Target, a cystatin domain-containing protein from Colocasia esculenta (taro): MRNQDGQGECDDYPITTQKTTSRMSLSDDERDVDSYTRTDDVSDTRIDEVAKFAVAAYNRQTGKALVFIRVVRSEHQVLPRGVNYKLVVEAATPAGVTNVYKAVVHEEERKLTFVSFVPVL
Starting binder, a minibinder of 92 residues: QKFKFRFRRYGFTDEQVENMFEAFEEAYREIYGSLDGLTEEQIREVFEPMGFSEEQMEAFFDFYLDNYGPDGDETFSFDEFREAFLDFFLNQ

Co-folded model of the target and the binder:
Amino acid sequence: MRNQDGQGECDDYPITTQKTTSRMSLSDDERDVDSYTRTDDVSDTRIDEVAKFAVAAYNRQTGKALVFIRVVRSEHQVLPRGVNYKLVVEAATPAGVTNVYKAVVHEEERKLTFVSFVPVL
Amino acid sequence: QKFKFRFRRYGFTDEQVENMFEAFEEAYREIYGSLDGLTEEQIREVFEPMGFSEEQMEAFFDFYLDNYGPDGDETFSFDEFREAFLDFFLNQ
């Protein structure tokens, strides 16, 4: 659990050195000839936008109210007709239960299309 | 006298709480067609599948009645409901 409970440090957290920085988890080397590669050349802001889109689409589709927390890992696959993103996303229920999900989103002509969003149990 | 109930344990940001409300608003509108005259029963029906806990729902409606008025006997004003939702989840 890396989530320090410096969440809502309302007063002082004088000695808590908890890191609230969202860190990129793209440390995996990639000689991967498979269909996906890391998204090192895509901005963190864009990756967050794609992840937020996936969460919002999942909520709309299922009637849930998951809250996007952060992207744990991101990869993409360049296709003749666009780009597929494969993301590992951390999201919480309104009750504060945080889980990890695998999301796939397609981008074509700057339009995002929801493909899948499933929990990683 | 009533305690102001706070849910600081979740640590949601303003943006996150606003996004939760937008998800609720969209789901409610999809099911009921408008936001005019929300009822507690309809609100609960939308909340439950969204992943709010039963304890959260009870706490929210207690908070609403204590702070936004007892006139919600049959319907809620959308503006008051939105304000109460944001107040409740941000002032935890």

The site on the target combines a helix carrying Lys52 and Arg60, a loop with Lys64 and Ala65, a strand with Val67 and Phe68, and a second stretch running from Ala92 through Pro94 and Ala95 to Gly96. It offers positive charge at the lysines and the arginine, a greasy surface at Val67 and Pro94, and exposed backbone that can hydrogen-bond. The starting binder meets it mostly with its first helix and the loop before it, where Phe12, Gln16 and Met20 all reach Val67. Glu15 and Glu26 form salt bridges with Lys52 and Arg60. Further along the binder, Pro49, Met50, Phe52 and Gln56 cover Lys64, Ala65, Pro94 and Ala95.

All the effects below come from structures predicted by computer and scored at the binding interface; none is measured. Each design is compared with the working design, the best one so far.

What happens when the binder takes Arg8Leu, in the loop before its first helix, together with Met50Phe, in its second helix?

Prediction: the modelled interface deteriorates greatly, and the working design stays as it is. Arg8 has no steady contact with the target. Met50 packs on the target's Lys64 and Ala65 and pairs backbone to backbone with Ala65. With both substitutions the complex can no longer be placed with confidence, so no new contacts can be read. The stiff, bulky ring of Phe50 may fit this spot less well than flexible methionine, but the two changes are not separated.

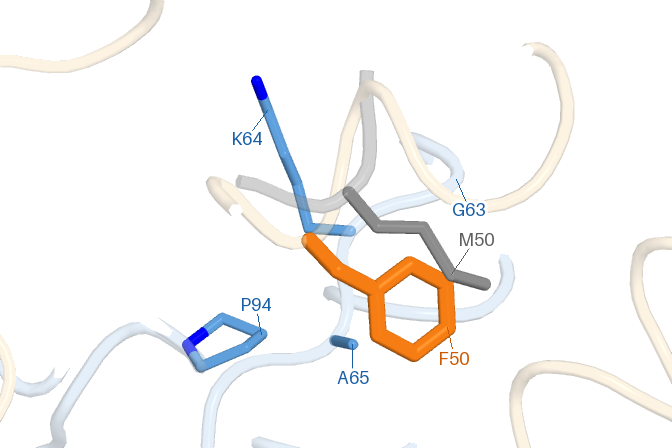
Met50Phe laid onto the earlier design's pose, with the old side chain gray, the new one orange and the target's Gly63, Lys64, Ala65 and Pro94 blue. Only one of the repeated predictions is pictured each time, with dashes for its possible hydrogen bonds; a bond that most other predictions lack is treated as absent in the text.

What do Phe12Leu, in the loop leading into the first helix, and Glu15Arg, at the start of that helix, do together?

Prediction: computed binding goes down by a large margin, so neither substitution is kept. Phe12 packs on the target's Val67, Ala92 and Pro94, and Glu15 holds a salt bridge with Lys52. The altered binder has no reliable placement on the target. One likely factor is charge: arginine at position 15 would face a lysine, and like charges repel. Losing the aromatic ring at position 12 may also matter, and the pair cannot say how much each contributes.

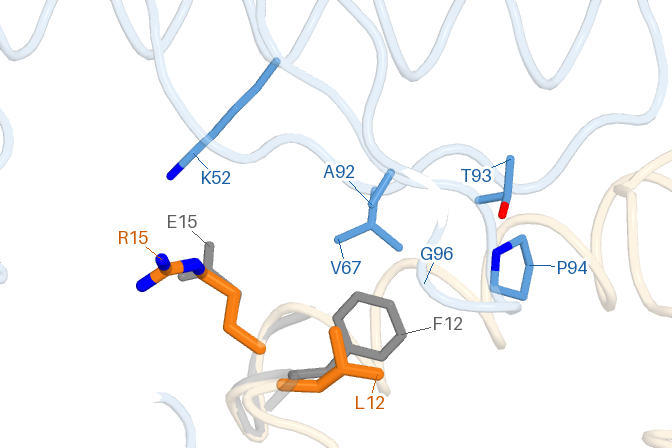
Phe12Leu and Glu15Arg laid onto the earlier design's pose, near the target's Lys52, Val67, Pro94 and neighboring residues.

Asn19 sits in the first helix without a steady target contact. What does Asn19Gln do?

Prediction: this single substitution is predicted to boost binding strongly, and the design carrying Gln19 becomes the working design. The new side chain hydrogen-bonds to the backbone of the target's Phe68. Glutamine has the same amide group as asparagine on a longer chain, which probably lets it reach. Elsewhere, the binder's Ala23 now packs on Asn59 and Gly51 pairs backbone to backbone with Ala95, while Tyr10 loses Gly96 and Gln56 loses its packing on Ala95.

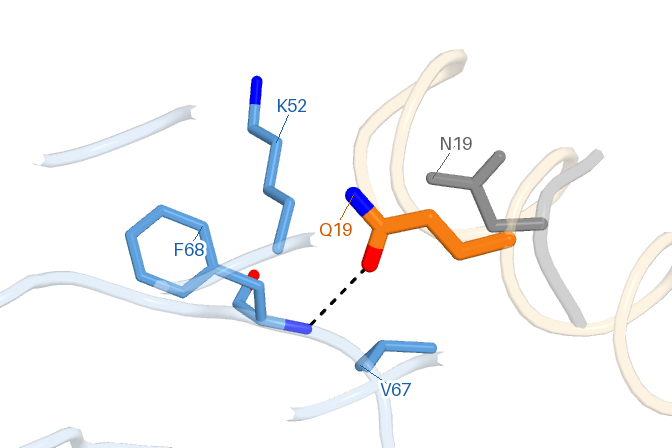
Asn19Gln beside the target's Lys52, Val67 and Phe68.

Ser53, in the loop after the second helix, only grazes the target's Ala95. What does Ser53Leu change?

Prediction: computed binding holds about level, and the working design keeps Ser53. Leu53 does pack on Ala95, as a larger hydrophobic side chain might. In the same model, however, the binder's Gly51 loses its backbone pairing with that same alanine. The gain and the loss may roughly cancel.

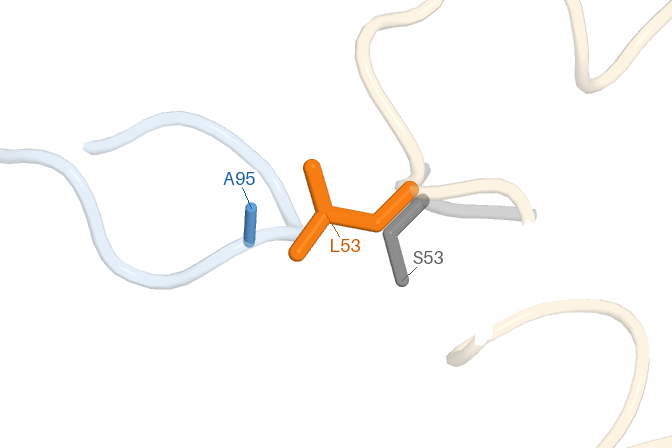
Ser53Leu beside the target's Ala95.

What follows from Gln16Asn, in the first helix, combined with Gly51Glu, in the loop after the second?

Prediction: the pair is predicted to weaken binding severely, and the working design is unchanged. Gln16 packs on the target's Val67 while its side chain hydrogen-bonds to the backbone of Phe68; Gly51 pairs with Ala95 through its backbone. The new model gives no trustworthy arrangement to compare with these. Asn16 is shorter and may not manage both of glutamine's contacts, though the share of Glu51 in the result is unknown.

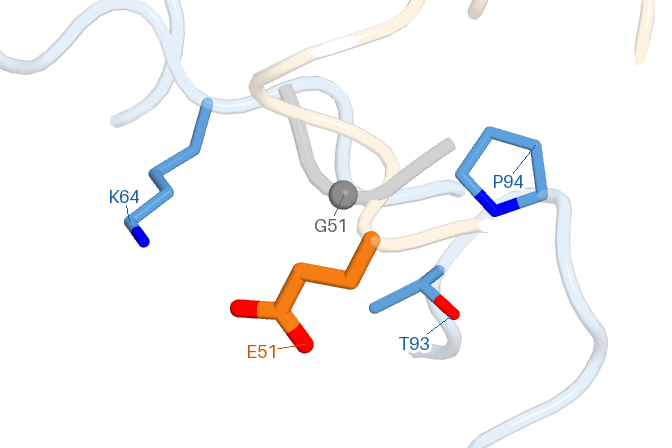
Gly51Glu beside the target's Lys64, Thr93 and Pro94.

What if Gly51Glu comes instead with Ala27Leu, a first-helix position that has no steady contact with the target?

Prediction: the modelled interface again deteriorates greatly, and both substitutions are dropped. Before the change, Gly51 offers its backbone pairing with the target's Ala95 and Ala27 offers nothing steady. Afterward the position of the binder is too uncertain to interpret. The contacts do not explain the size of this fall, nor which substitution causes it.

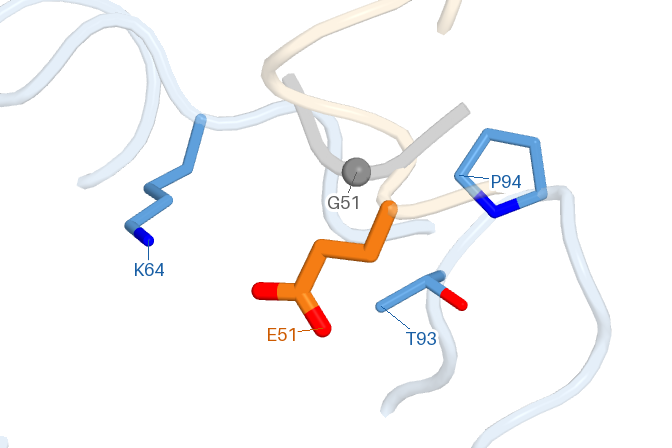
Gly51Glu, from the design that also carries Ala27Leu, beside the target's Lys64, Thr93 and Pro94.

What does the binder do with two serines in its first helix, Gln16Ser and Glu30Ser?

Prediction: computed binding goes down heavily, and the working design stands. Glu30 makes no steady target contact, whereas Gln16 both packs on Val67 and hydrogen-bonds to the backbone of Phe68. Serine is polar but much shorter than glutamine, so it probably cannot span the same distance. That remains an inference, since the model settles on no dependable pose and Glu30 changes too.

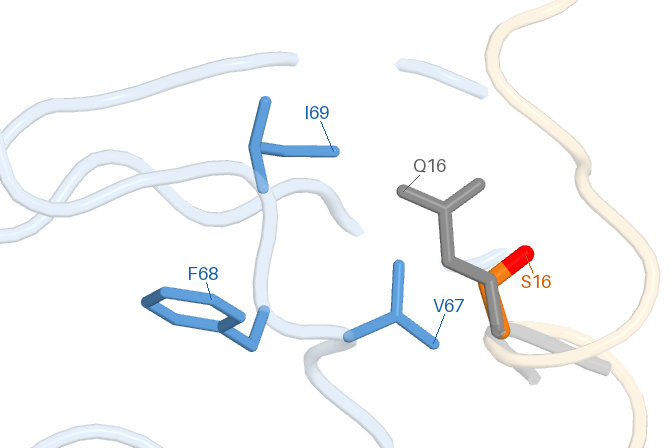
Gln16Ser laid onto the earlier design's pose, near the target's Val67, Phe68 and Ile69.

What if position 19 returns to asparagine, Gln19Asn, while Glu30Gln removes a negative charge further along the same helix?

Prediction: the pair is predicted to diminish binding by a wide margin, and Gln19 stays in the working design. Gln19 is the residue whose side chain hydrogen-bonds to the backbone of the target's Phe68; Glu30 touches nothing steadily. No confident contacts can be read for the new pair. The shorter asparagine probably gives up that bond, which agrees with the gain seen when glutamine first arrives here, although Glu30Gln may contribute.

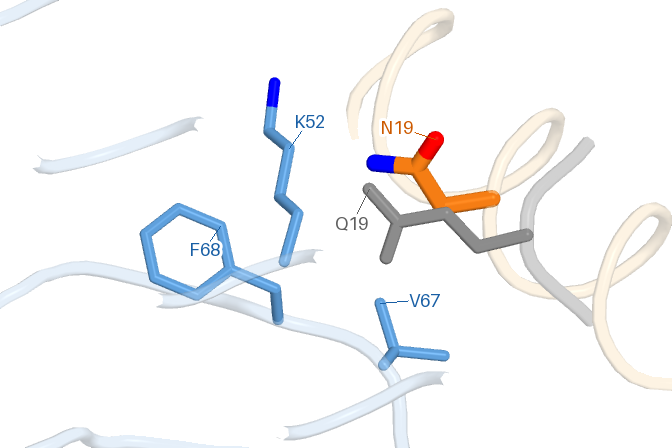
Gln19Asn beside the target's Lys52, Val67 and Phe68.

Tyr28, also in the first helix, has no steady contact with the target. What does Tyr28Phe do by removing its hydroxyl group?

Prediction: the modelled interface is essentially unchanged, so the working design keeps Tyr28. Phe28 makes no steady target contact either. Tyr10 regains packing on the target's Gly96 and Gln56 regains Ala95, but these small additions bring no clear benefit. A position so far from the target plausibly has little direct influence.

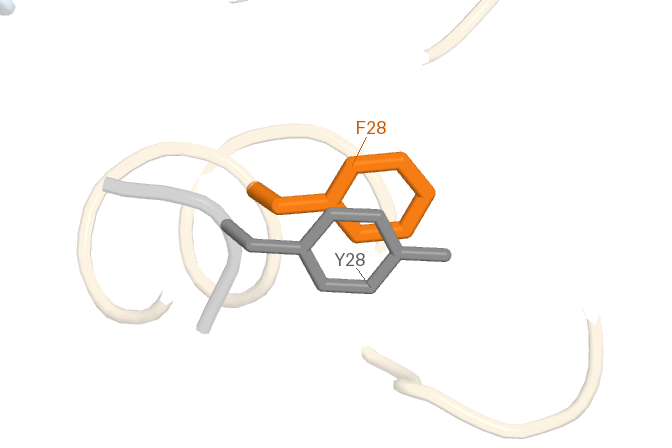
Tyr28Phe, with no target residue close enough to be drawn.

What do two hydrophobic substitutions, Gln16Met in the first helix and Phe52Trp in the loop after the second, do together?

Prediction: computed binding goes down steeply, and neither substitution is carried forward. In the working design Gln16 packs on Val67 and hydrogen-bonds to the backbone of Phe68, and Phe52 packs on Pro94. The changed binder cannot be positioned with confidence. Methionine can still be greasy against valine, but it has no amide to replace glutamine's hydrogen bond, a probable cost. Whether the larger tryptophan also does harm is not resolved.

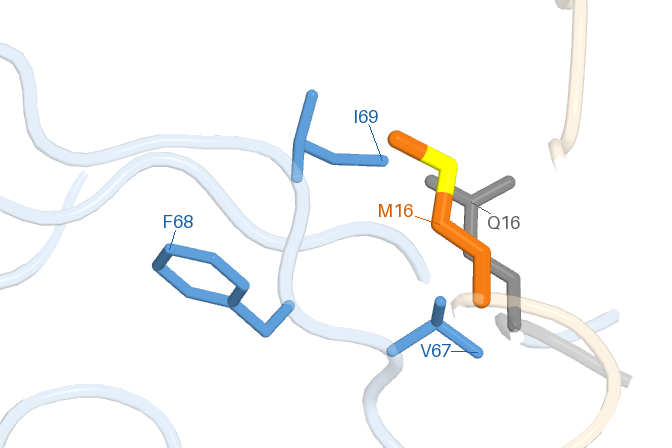
Gln16Met beside the target's Val67, Phe68 and Ile69.

Gly51Glu appears once more, now with Leu86Arg in the binder's last helix. What does this combination do?

Prediction: the modelled interface improves, and the design with Glu51 and Arg86 becomes the working design. Glu51 keeps the backbone pairing with the target's Ala95, packs on Thr93 and forms a salt bridge with Lys64, an attraction of opposite charges that may account for part of the gain. Arg86, like Leu86 before it, has no steady target contact. Met50 now packs on Gly63 too, while Pro49 loses its backbone hydrogen bond to Lys64. The credit cannot be divided between the two substitutions, and Glu51 also appears in two designs that fall far behind.

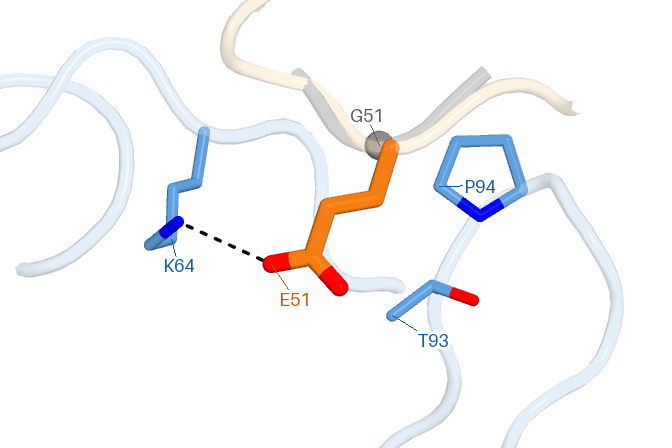
Gly51Glu beside the target's Lys64, Thr93 and Pro94.

What happens with Phe12Trp, in the loop before the first helix, and Pro49Asp, in the second helix?

Prediction: the pair is predicted to weaken binding, and the working design does not change. Trp12 packs on the target's Val67 and Pro94 just as Phe12 does, and Asp49 gains a backbone hydrogen bond to Lys64 where Pro49 has only slight contact. Tyr10 also picks up Gly96. But Glu51 gives up Thr93 and its backbone pairing with Ala95, packing on Lys64 instead. That disturbance may outweigh the gains, whichever substitution sets it off.

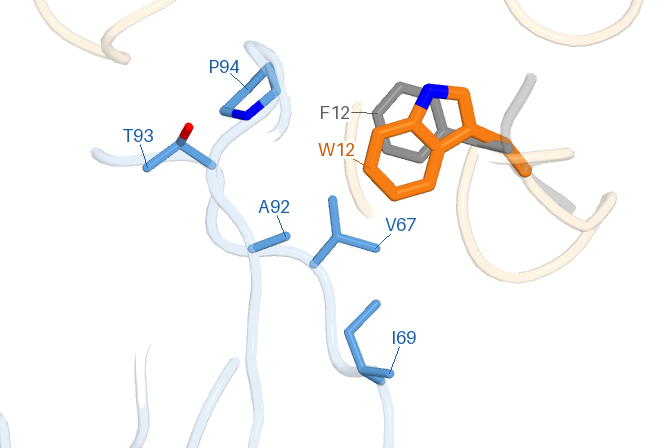
Phe12Trp beside the target's Val67, Pro94 and neighboring residues.

What do Phe12Lys and Gln16His, on either side of the start of the first helix, do together?

Prediction: computed binding goes down drastically, and both residues stay as they are. Lys12 has no steady target contact, where Phe12 packs on Val67 and Pro94. His16 still packs on Val67 but loses the hydrogen bond to the backbone of Phe68. The whole binder shifts on the target, and Met50 drops its contact with Gly63. A charged lysine is a poor substitute for an aromatic ring on a greasy surface, which probably explains part of the loss.

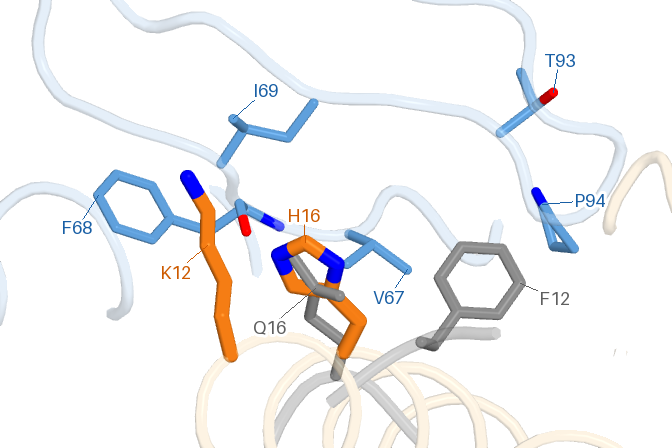
Phe12Lys and Gln16His beside the target's Val67, Phe68, Pro94 and neighboring residues.

Glu26, in the first helix, packs on the target's Arg60 and forms a salt bridge with it. What does Glu26Asp do alongside Phe47Met, in the second helix?

Prediction: the pair is predicted to strengthen binding, and the design with Asp26 and Met47 becomes the working design. This happens even though Asp26, with the same charge on a shorter side chain, makes only slight contact with Arg60. Position 47 has no steady target contact before or after. Pro49 regains its backbone hydrogen bond to Lys64, and Gln56 packs on Ala95. These gains may help, but the contacts do not show which substitution brings them.

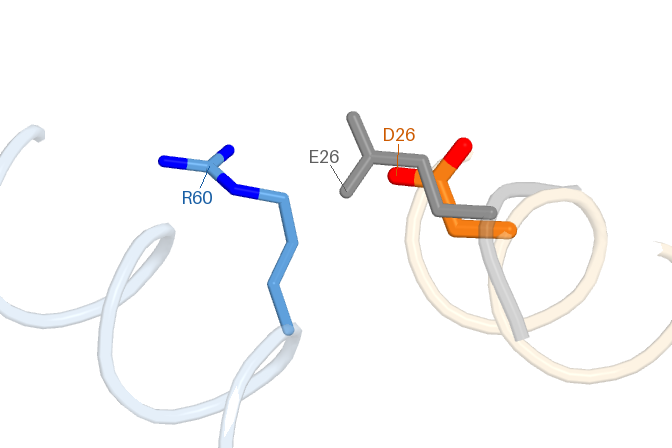
Glu26Asp beside the target's Arg60.

What does Pro49Asn, in the second helix, do on its own?

Prediction: the modelled interface deteriorates, and Pro49 is retained. Asn49 keeps the backbone hydrogen bond to the target's Lys64, so that contact cannot explain the drop. The only recorded loss is elsewhere: Gln56 no longer packs on Ala95. This may be part of the cause, but the contacts leave the result largely unexplained.

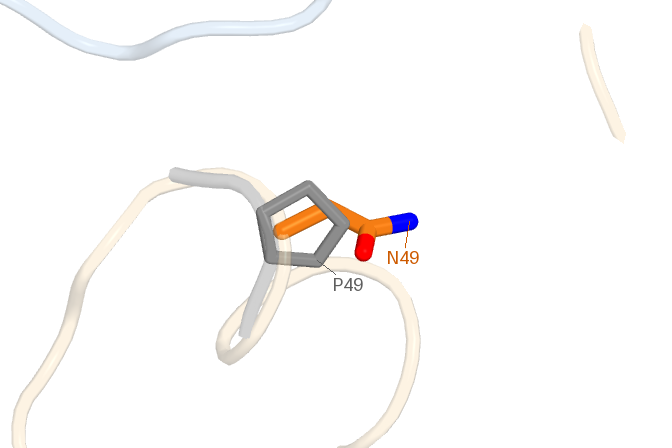
Pro49Asn, with no target residue close enough to be drawn.

Ala23, in the first helix, packs on the target's Asn59 and Ala65. What does the slightly larger side chain of Ala23Val do there?

Prediction: this one substitution is predicted to diminish binding greatly, and Ala23 remains. Val23 still packs on both Asn59 and Ala65, yet its neighbors suffer. Glu15 loses its packing on Lys52, Gln16 loses the hydrogen bond to the backbone of Phe68, and Pro49 loses its backbone hydrogen bond to Lys64. The extra bulk probably pushes the helix slightly out of place.

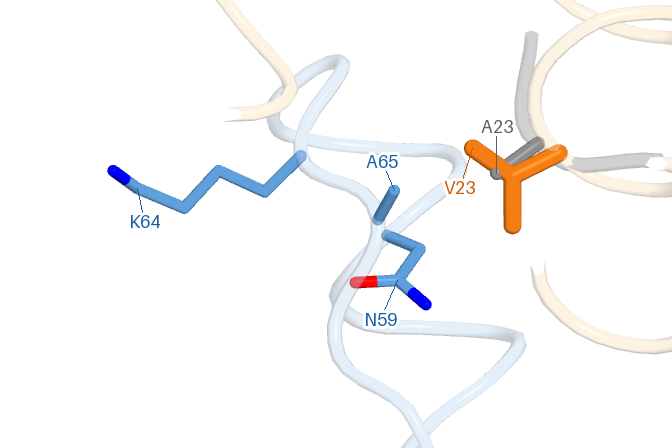
Ala23Val beside the target's Asn59, Lys64 and Ala65.

Does Ala23Val behave differently when Ser77Thr, in a loop away from the target, comes with it?

Prediction: no, computed binding again goes down by a large margin, and the working design is kept. Val23 holds on to Asn59 and Ala65, and position 77 makes no steady target contact with either residue. Phe12 loses its packing on Val67, Glu15 its packing on Lys52, and Gln16 its hydrogen bond to the backbone of Phe68. The pattern resembles that of Ala23Val alone, so added bulk at position 23 is again the likelier cause.

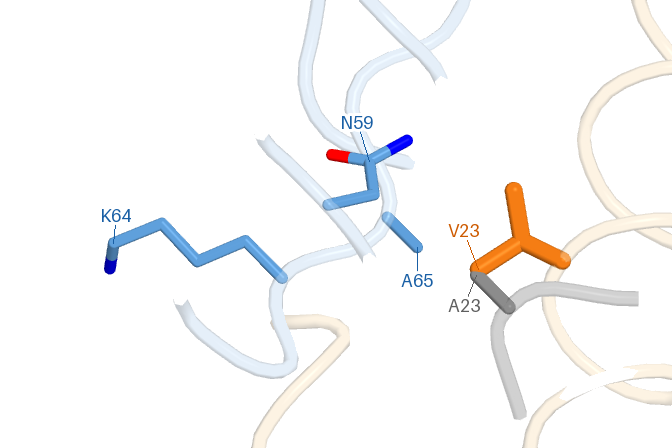
Ala23Val, from the design that also carries Ser77Thr, beside the target's Asn59, Lys64 and Ala65.

Which design comes out best overall? It is the working design with Asn19Gln, Gly51Glu, Leu86Arg, Glu26Asp and Phe47Met, and its computed binding is far better than that of the starting binder.

Best predicted binder: QKFKFRFRRYGFTDEQVEQMFEAFEDAYREIYGSLDGLTEEQIREVMEPMEFSEEQMEAFFDFYLDNYGPDGDETFSFDEFREAFRDFFLNQ

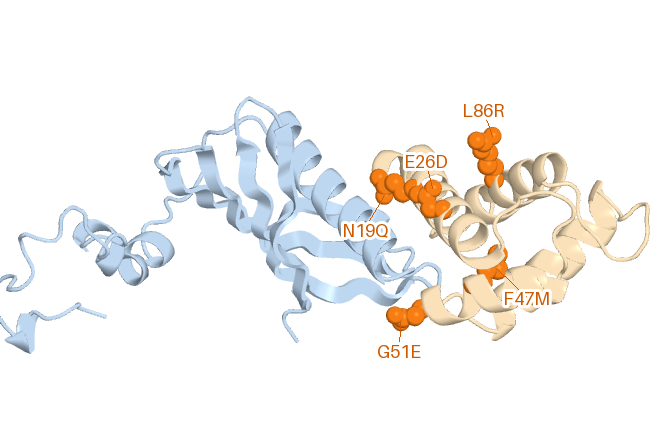
The whole final complex, with the target pale blue, the binder pale orange and the side chains that differ from the start shown as orange spheres.

What, then, does this target want from a binder? The predictions favor a first helix that lies close to the Val67 strand. Position 19 calls for glutamine, long enough to hydrogen-bond to the backbone of Phe68; this is the clearest single gain. Glutamine also looks best at position 16, where asparagine, serine, methionine and histidine all accompany large losses, though always with a second substitution. Position 23 should stay as small as alanine, since valine does badly both alone and in company.

At position 12 the predictions favor phenylalanine against Val67 and Pro94. Leucine, lysine and tryptophan all appear in weaker designs, again never alone. An acidic residue at position 15 suits Lys52, and arginine there is best avoided. Glutamate at position 51 can pair with Lys64, but it succeeds only in one combination out of three, so its value depends on its company or remains uncertain. Proline is the safer choice at position 49.

Met50 and Phe52 supply hydrophobic cover over the loops, and their larger aromatic replacements appear only in failing pairs. Met20 and Gln56 also touch the target but are never varied, so their importance is untested. The strong salt bridge from position 26 to Arg60 seems dispensable, at least when Asp26 comes with Met47.